The target was a carrier domain-containing protein from Streptomycetaceae, with the sequence: MSSIVIDERISEVLKEIAELPESFEIAAEQDLKADLNIDSLKLIDIVVQVEAVLDIELGDEFSRDLVTVGDLQRQVSEHVGA

The starting nanobody (VHH), numbered sequentially along its chain, was: DVQLVESGGGLVQPGGSLRLSCAASGFTSSIRAMSWFRQAPGKEREFIGAIVLARGKAYYAVSEKGRFTISRDNSKNTLYLQMNSLRPEDTAVYYCAAVESLFRVYDPEYYDYWGQGTLVTVSS

All structures and binding effects described here were computed rather than measured.

The affinity of the K57S/F103Y variant was predicted to sink below that of the starting nanobody, which served as the template. In the template, K57 of CDR2 lay against target E51, formed a salt bridge with it and hydrogen-bonded to the backbone of target L58, while F103 of CDR3 rested on target E16. The variant could not be placed reliably. Serine lacks the charge and reach of lysine, which may have contributed, and the template was kept.

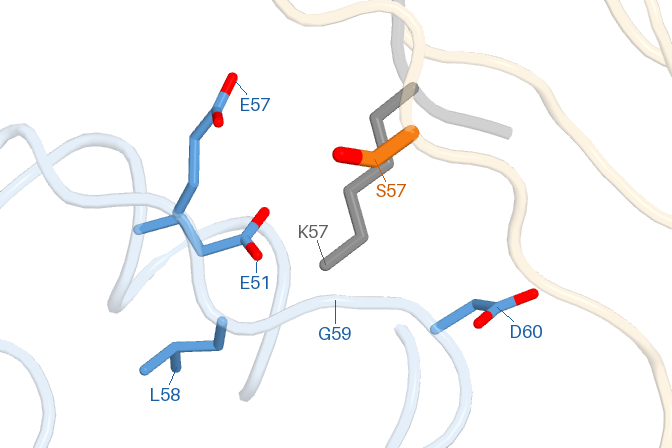
Binder edit K57S beside target E51, E57 and L58, with the old side chain in gray, the new one in orange and target residues in blue. The close-ups each come from a single predicted structure, whose polar contacts are dashed; the text counts only contacts that most of the models share.

The K57S/Y106L variant showed poorer predicted binding and was set aside. It removed the same lysine along with a CDR3 tyrosine that had covered target L41, K42 and D45. No dependable complex emerged, and although K57S was common to both designs, it was not tested alone.

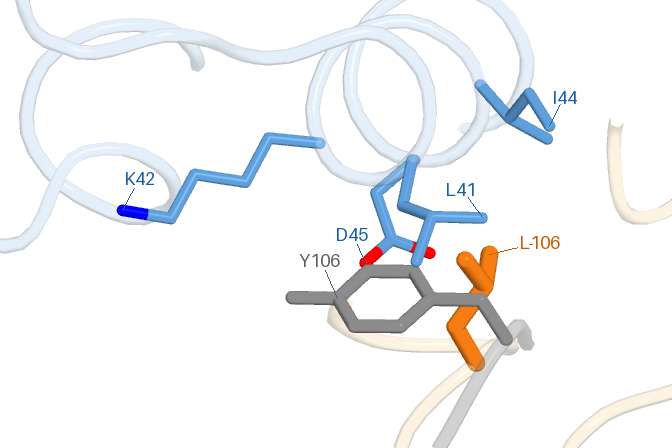
Binder edit Y106L with target L41, K42, I44 and D45.

For this binder, Y59L/F103R was predicted to hinder binding, leaving the template unchanged. Y59 of CDR2 had spanned target I44, V47, V48 and E51 and hydrogen-bonded to E51, a bond that a leucine side chain cannot make. Arginine at binder position 103 might in principle have paired with target E16, but the modelled arrangement was too uncertain to tell.

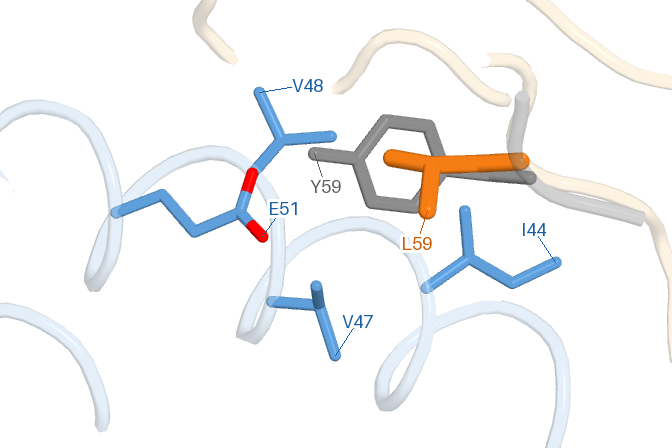
Binder edit Y59L with target I44, V47, V48 and E51.

The computed affinity of F103Y/Y106V rose far above the template's. Binder Y103 stayed against target E16 and added a hydrogen bond to it. V106 retained target L41 and D45, exchanged K42 for I44, and bonded to D45 through its backbone. Nearby, binder V105 gained contact with target V48, and binder R104 reached target I17 and the backbone of E16 while giving up its backbone bond to D45. Binder Y59 lost target V47. The compact valine may have let CDR3 settle more closely against the helical surface, although the credit could not be divided between the edits. This design became the template.

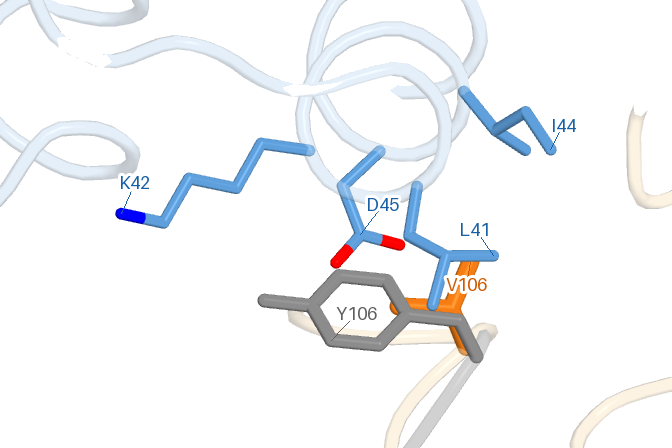
Binder edit Y106V with target L41, K42, I44 and D45.

The V99G/R104K variant showed better modelled binding, and both edits entered the template. Binder position 99 had no persistent target contact as either valine or glycine. R104 had formed a salt bridge with target E19, touched I17 and bonded to the backbone of E16, whereas K104 simply lay against target D45. These contacts did not explain the gain.

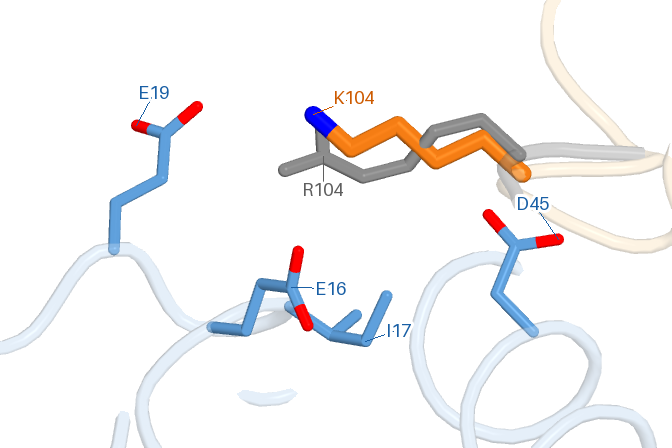
Binder edit R104K with target E16, I17, E19 and D45.

R55V/V106L was expected to hinder binding severely and was not retained. In the template, R55 of CDR2 formed a salt bridge with target D55, leaned on target I56 and bonded to its backbone. Valine could supply neither polar interaction, and leucine may have fitted less well than V106 against target L41, I44 and D45. Without a trustworthy model of the complex, both explanations remained inferences.

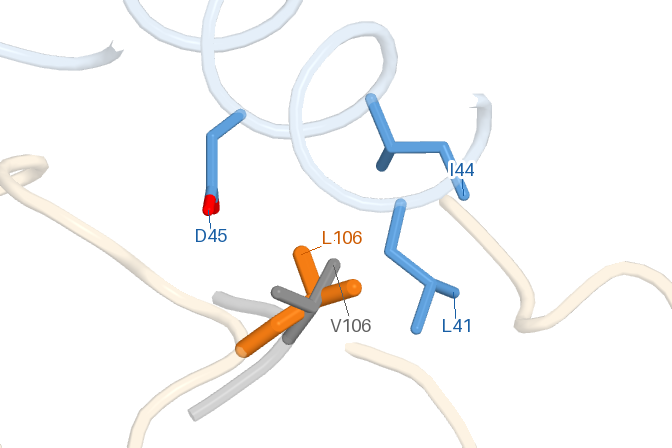
Binder edit V106L with target L41, I44 and D45.

The predicted affinity of Y103I/V106K fell far below that of the template, which was kept. Binder I103 touched target E16 but, unlike the tyrosine, did not reach I17. K106 gained a salt bridge with target D45 but exchanged I44 for K42. Binder Y59 also lost target I44, and binder D107 came close to the like-charged target D45. The new ion pair apparently could not offset this repulsion and the lost hydrophobic contact.

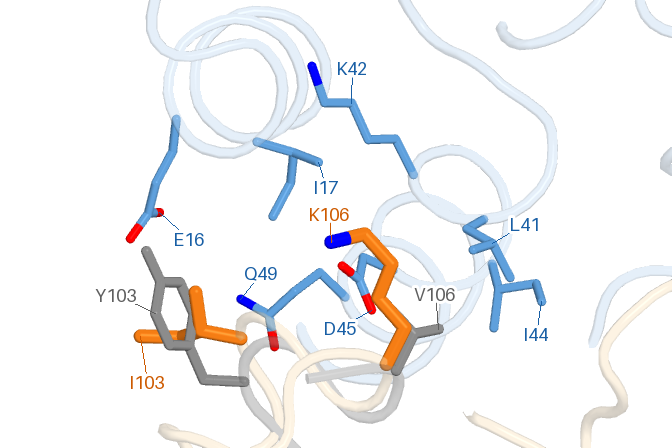
Binder edits V106K and Y103I with target E16, I17, L41, K42, I44 and D45.

The V105N/V106N variant showed much poorer computed binding and was discarded. The two binder valines had together covered target L41, I44 and V48, and both had bonded to target D45 through their backbones. The variant had no convincing placement of its own, but polar amides would plausibly be poor partners for this aliphatic patch, where they would shed water without finding replacement hydrogen bonds.

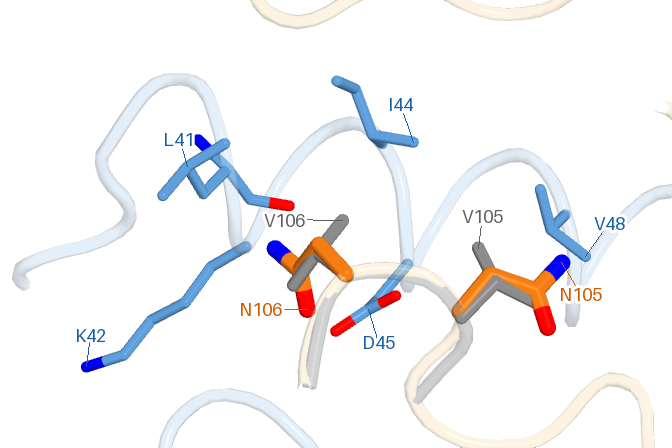
Binder edits V106N and V105N, superimposed on the template's pose, with target L41, I44, D45 and V48.

For this binder, Y103L/V106Y was predicted to hinder binding greatly, so the template stood. Binder L103 only grazed target E16, I17, D45 and Q49. The restored Y106 returned to target L41, K42 and D45, without valine's contact with I44 or its backbone bond to D45. Binder K104 picked up such a bond, while binder R55 no longer rested on target I56. The result was consistent with a preference for valine at 106, though the looser fit at 103 may also have mattered.

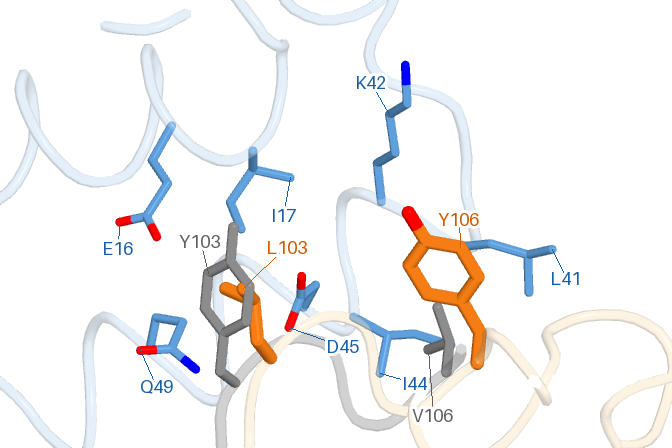
Binder edits V106Y and Y103L with target E16, I17, L41, K42, I44 and D45.

The modelled affinity of G56D/K104R stayed about level with the template's, and neither edit was adopted. Binder position 56 made no lasting target contact before or after. R104 recovered its salt bridge with target E19 and its bond to the backbone of E16, while binder R55 lost its packing against target I56. The lack of a clear penalty suggested that either basic residue was acceptable at 104, and that the earlier gain could not be assigned to lysine alone.

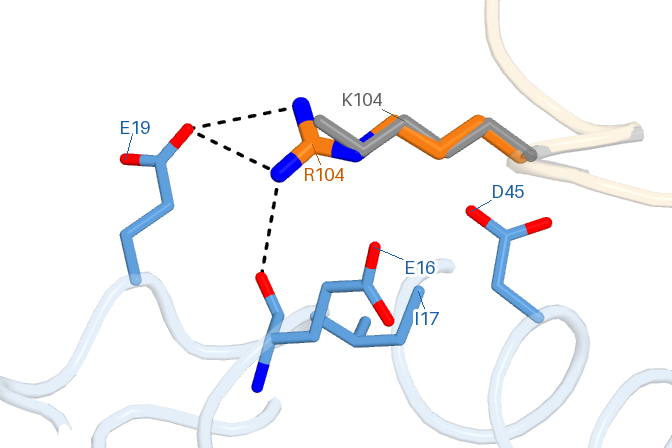
Binder edit K104R with target E16, I17, E19 and D45.

The R55K/Y103V variant showed poorer predicted binding and was dropped. Binder K55 kept the bond to the backbone of target I56, but lost the packing there and the salt bridge with target D55. V103 reached target E16 but not I17. Elsewhere, binder K57 parted from target E57, binder Y59 from target I44, and binder L102 lost its backbone bond to target Q49. A positive charge at 55 was thus not enough to preserve arginine's contacts in this design, although the smaller residue at 103 may have shared responsibility.

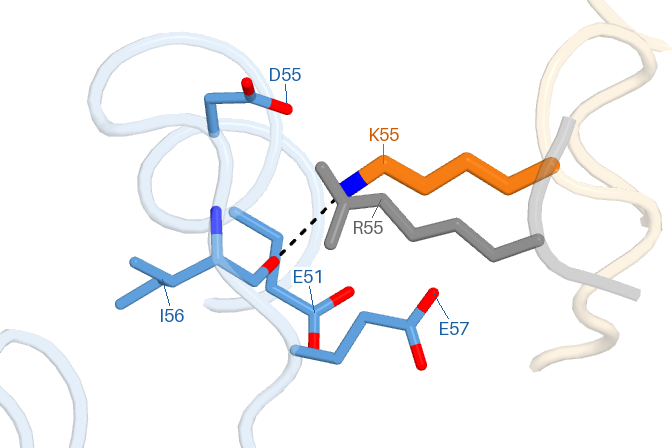
Binder edit R55K with target E51, D55, I56 and E57.

V105Y/V106T was computed to hinder binding strongly and was not carried forward. The local contacts gave little sign of why: binder Y105 kept target V48 and added I44, T106 kept valine's partners and added a hydrogen bond to target D45, and both backbone bonds survived. The losses lay in CDR2, where R55 let go of target I56 and Y59 no longer lay against target E51. The bulky tyrosine may have shifted the binder, or the threonine hydroxyl may have been costly to bury.

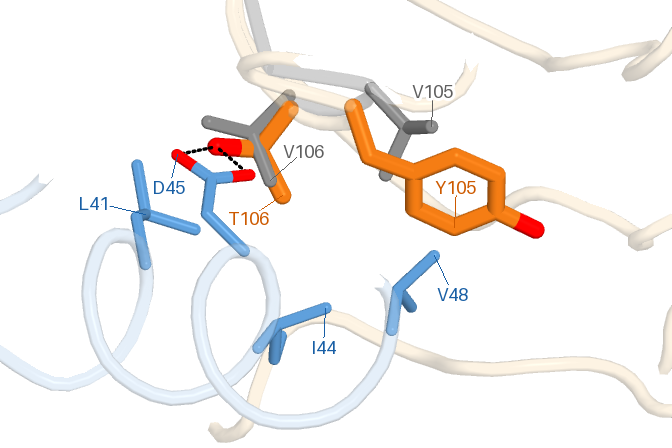
Binder edits V106T and V105Y with target L41, I44, D45 and V48.

The affinity of L102N/V106A was predicted to sink below that of the template, which remained in place. Binder N102 preserved leucine's contact with target V48 and its backbone bond to Q49. A106 kept the backbone bond to target D45, but its side chain met only L41, no longer I44 or D45. Alanine was probably too small to fill the site, though the added polarity at 102 could also have contributed.

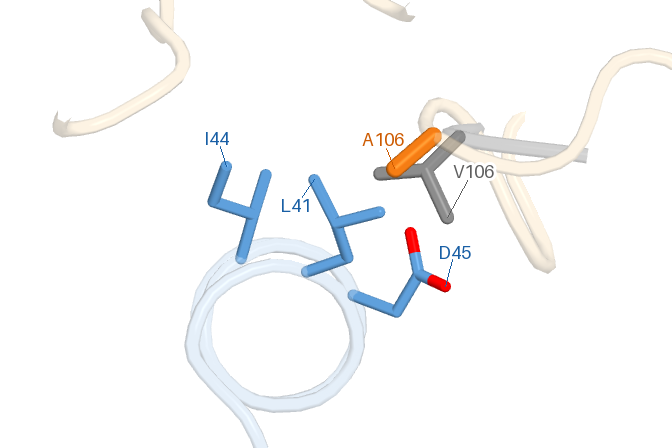
Binder edit V106A with target L41, I44 and D45.

The Y59W/V106L variant showed far poorer modelled binding and was rejected. Binder Y59 had lain across target I44, V48 and E51, and the larger tryptophan lacks the hydroxyl suited to bonding with E51. As in the earlier designs with leucine at 106, no reliable binding geometry was found, but each also carried a CDR2 edit, so leucine could not be blamed alone.

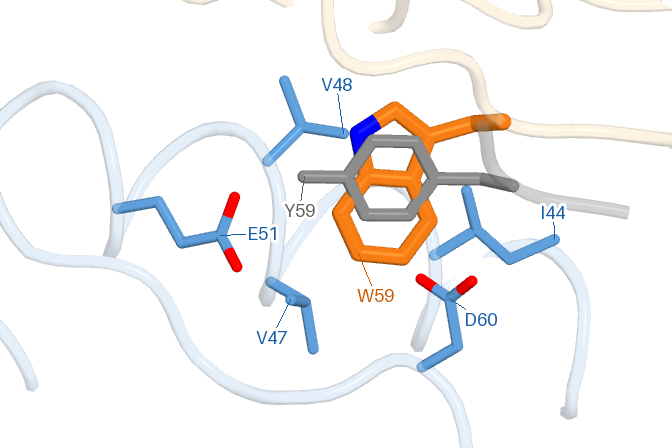
Binder edit Y59W with target I44, V47, V48 and E51.

For this binder, V52P/V105W was expected to hinder binding markedly, and the template was retained. Binder V52 had only brushed target V48, whereas V105 had sat against it. The variant's position on the target was unresolved. Proline may have distorted CDR2, and tryptophan may have been too large for the space beside target V48.

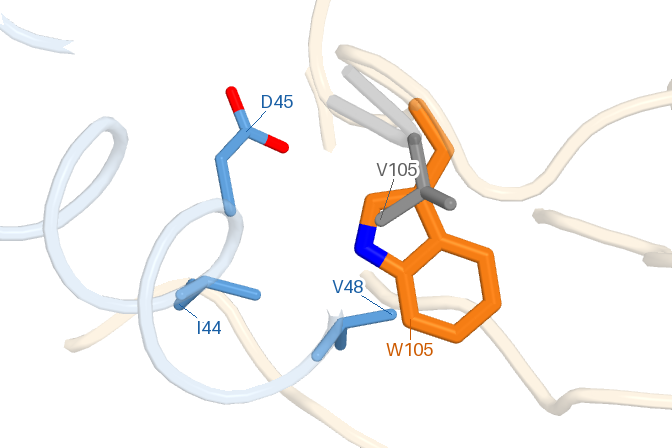
Binder edit V105W with target I44, D45 and V48.

The computed affinity of R55L/V105R dropped far below the template's, and neither edit was kept. Binder L55 lost arginine's interactions with target D55 and I56 and merely skimmed target E51 and E57. R105 retained the backbone bond to target D45 but left V48. Both edits appeared chemically mismatched, with a hydrocarbon offered to an acidic loop and a charge to a hydrophobic surface.

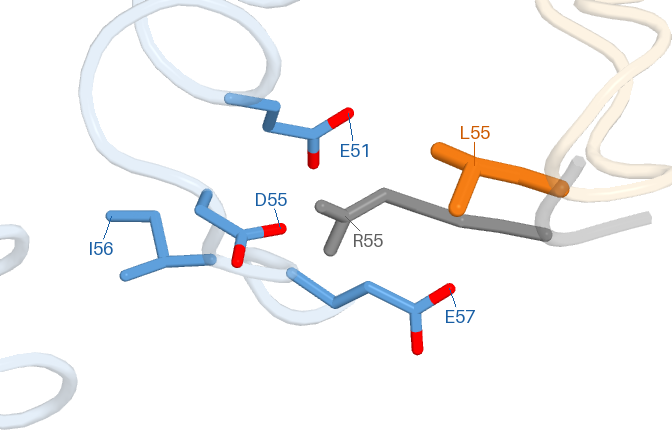
Binder edit R55L with target E51, D55, I56 and E57.

The best design overall was therefore V99G/F103Y/R104K/Y106V. It was predicted to bind far better than the starting nanobody, with moderate confidence in the modelled interface, and its sequence was: DVQLVESGGGLVQPGGSLRLSCAASGFTSSIRAMSWFRQAPGKEREFIGAIVLARGKAYYAVSEKGRFTISRDNSKNTLYLQMNSLRPEDTAVYYCAAGESLYKVVDPEYYDYWGQGTLVTVSS

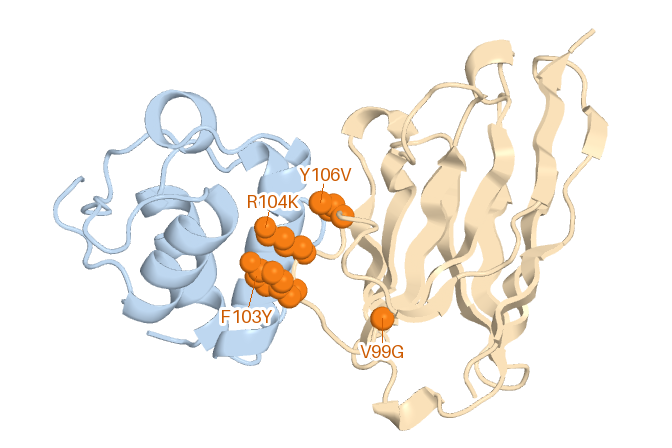
The final complex, with the target in pale blue, the binder in pale orange and side chains that differ from the start as orange spheres.

Taken together, the predictions favored a binder that covered the hydrophobic helix face of target L41, I44 and V48 and met the surrounding acidic residues with polar groups. In CDR3, this meant compact, nonpolar valines at 105 and 106 with their backbones bonded to target D45, leucine at 102 against target V48, tyrosine at 103 across target E16 and I17, and lysine or arginine at 104. In CDR2, it meant arginine at 55 for target D55 and I56, lysine at 57 for target E51 and the L58 backbone, and tyrosine at 59 to link the hydrophobic face with target E51. The predictions disfavored designs with polar, charged or bulky residues at 105 or 106, alanine at 106, aliphatic residues at 103, or replacements for those three CDR2 side chains. Because the edits were always made in pairs, each preference at a single position remained an inference.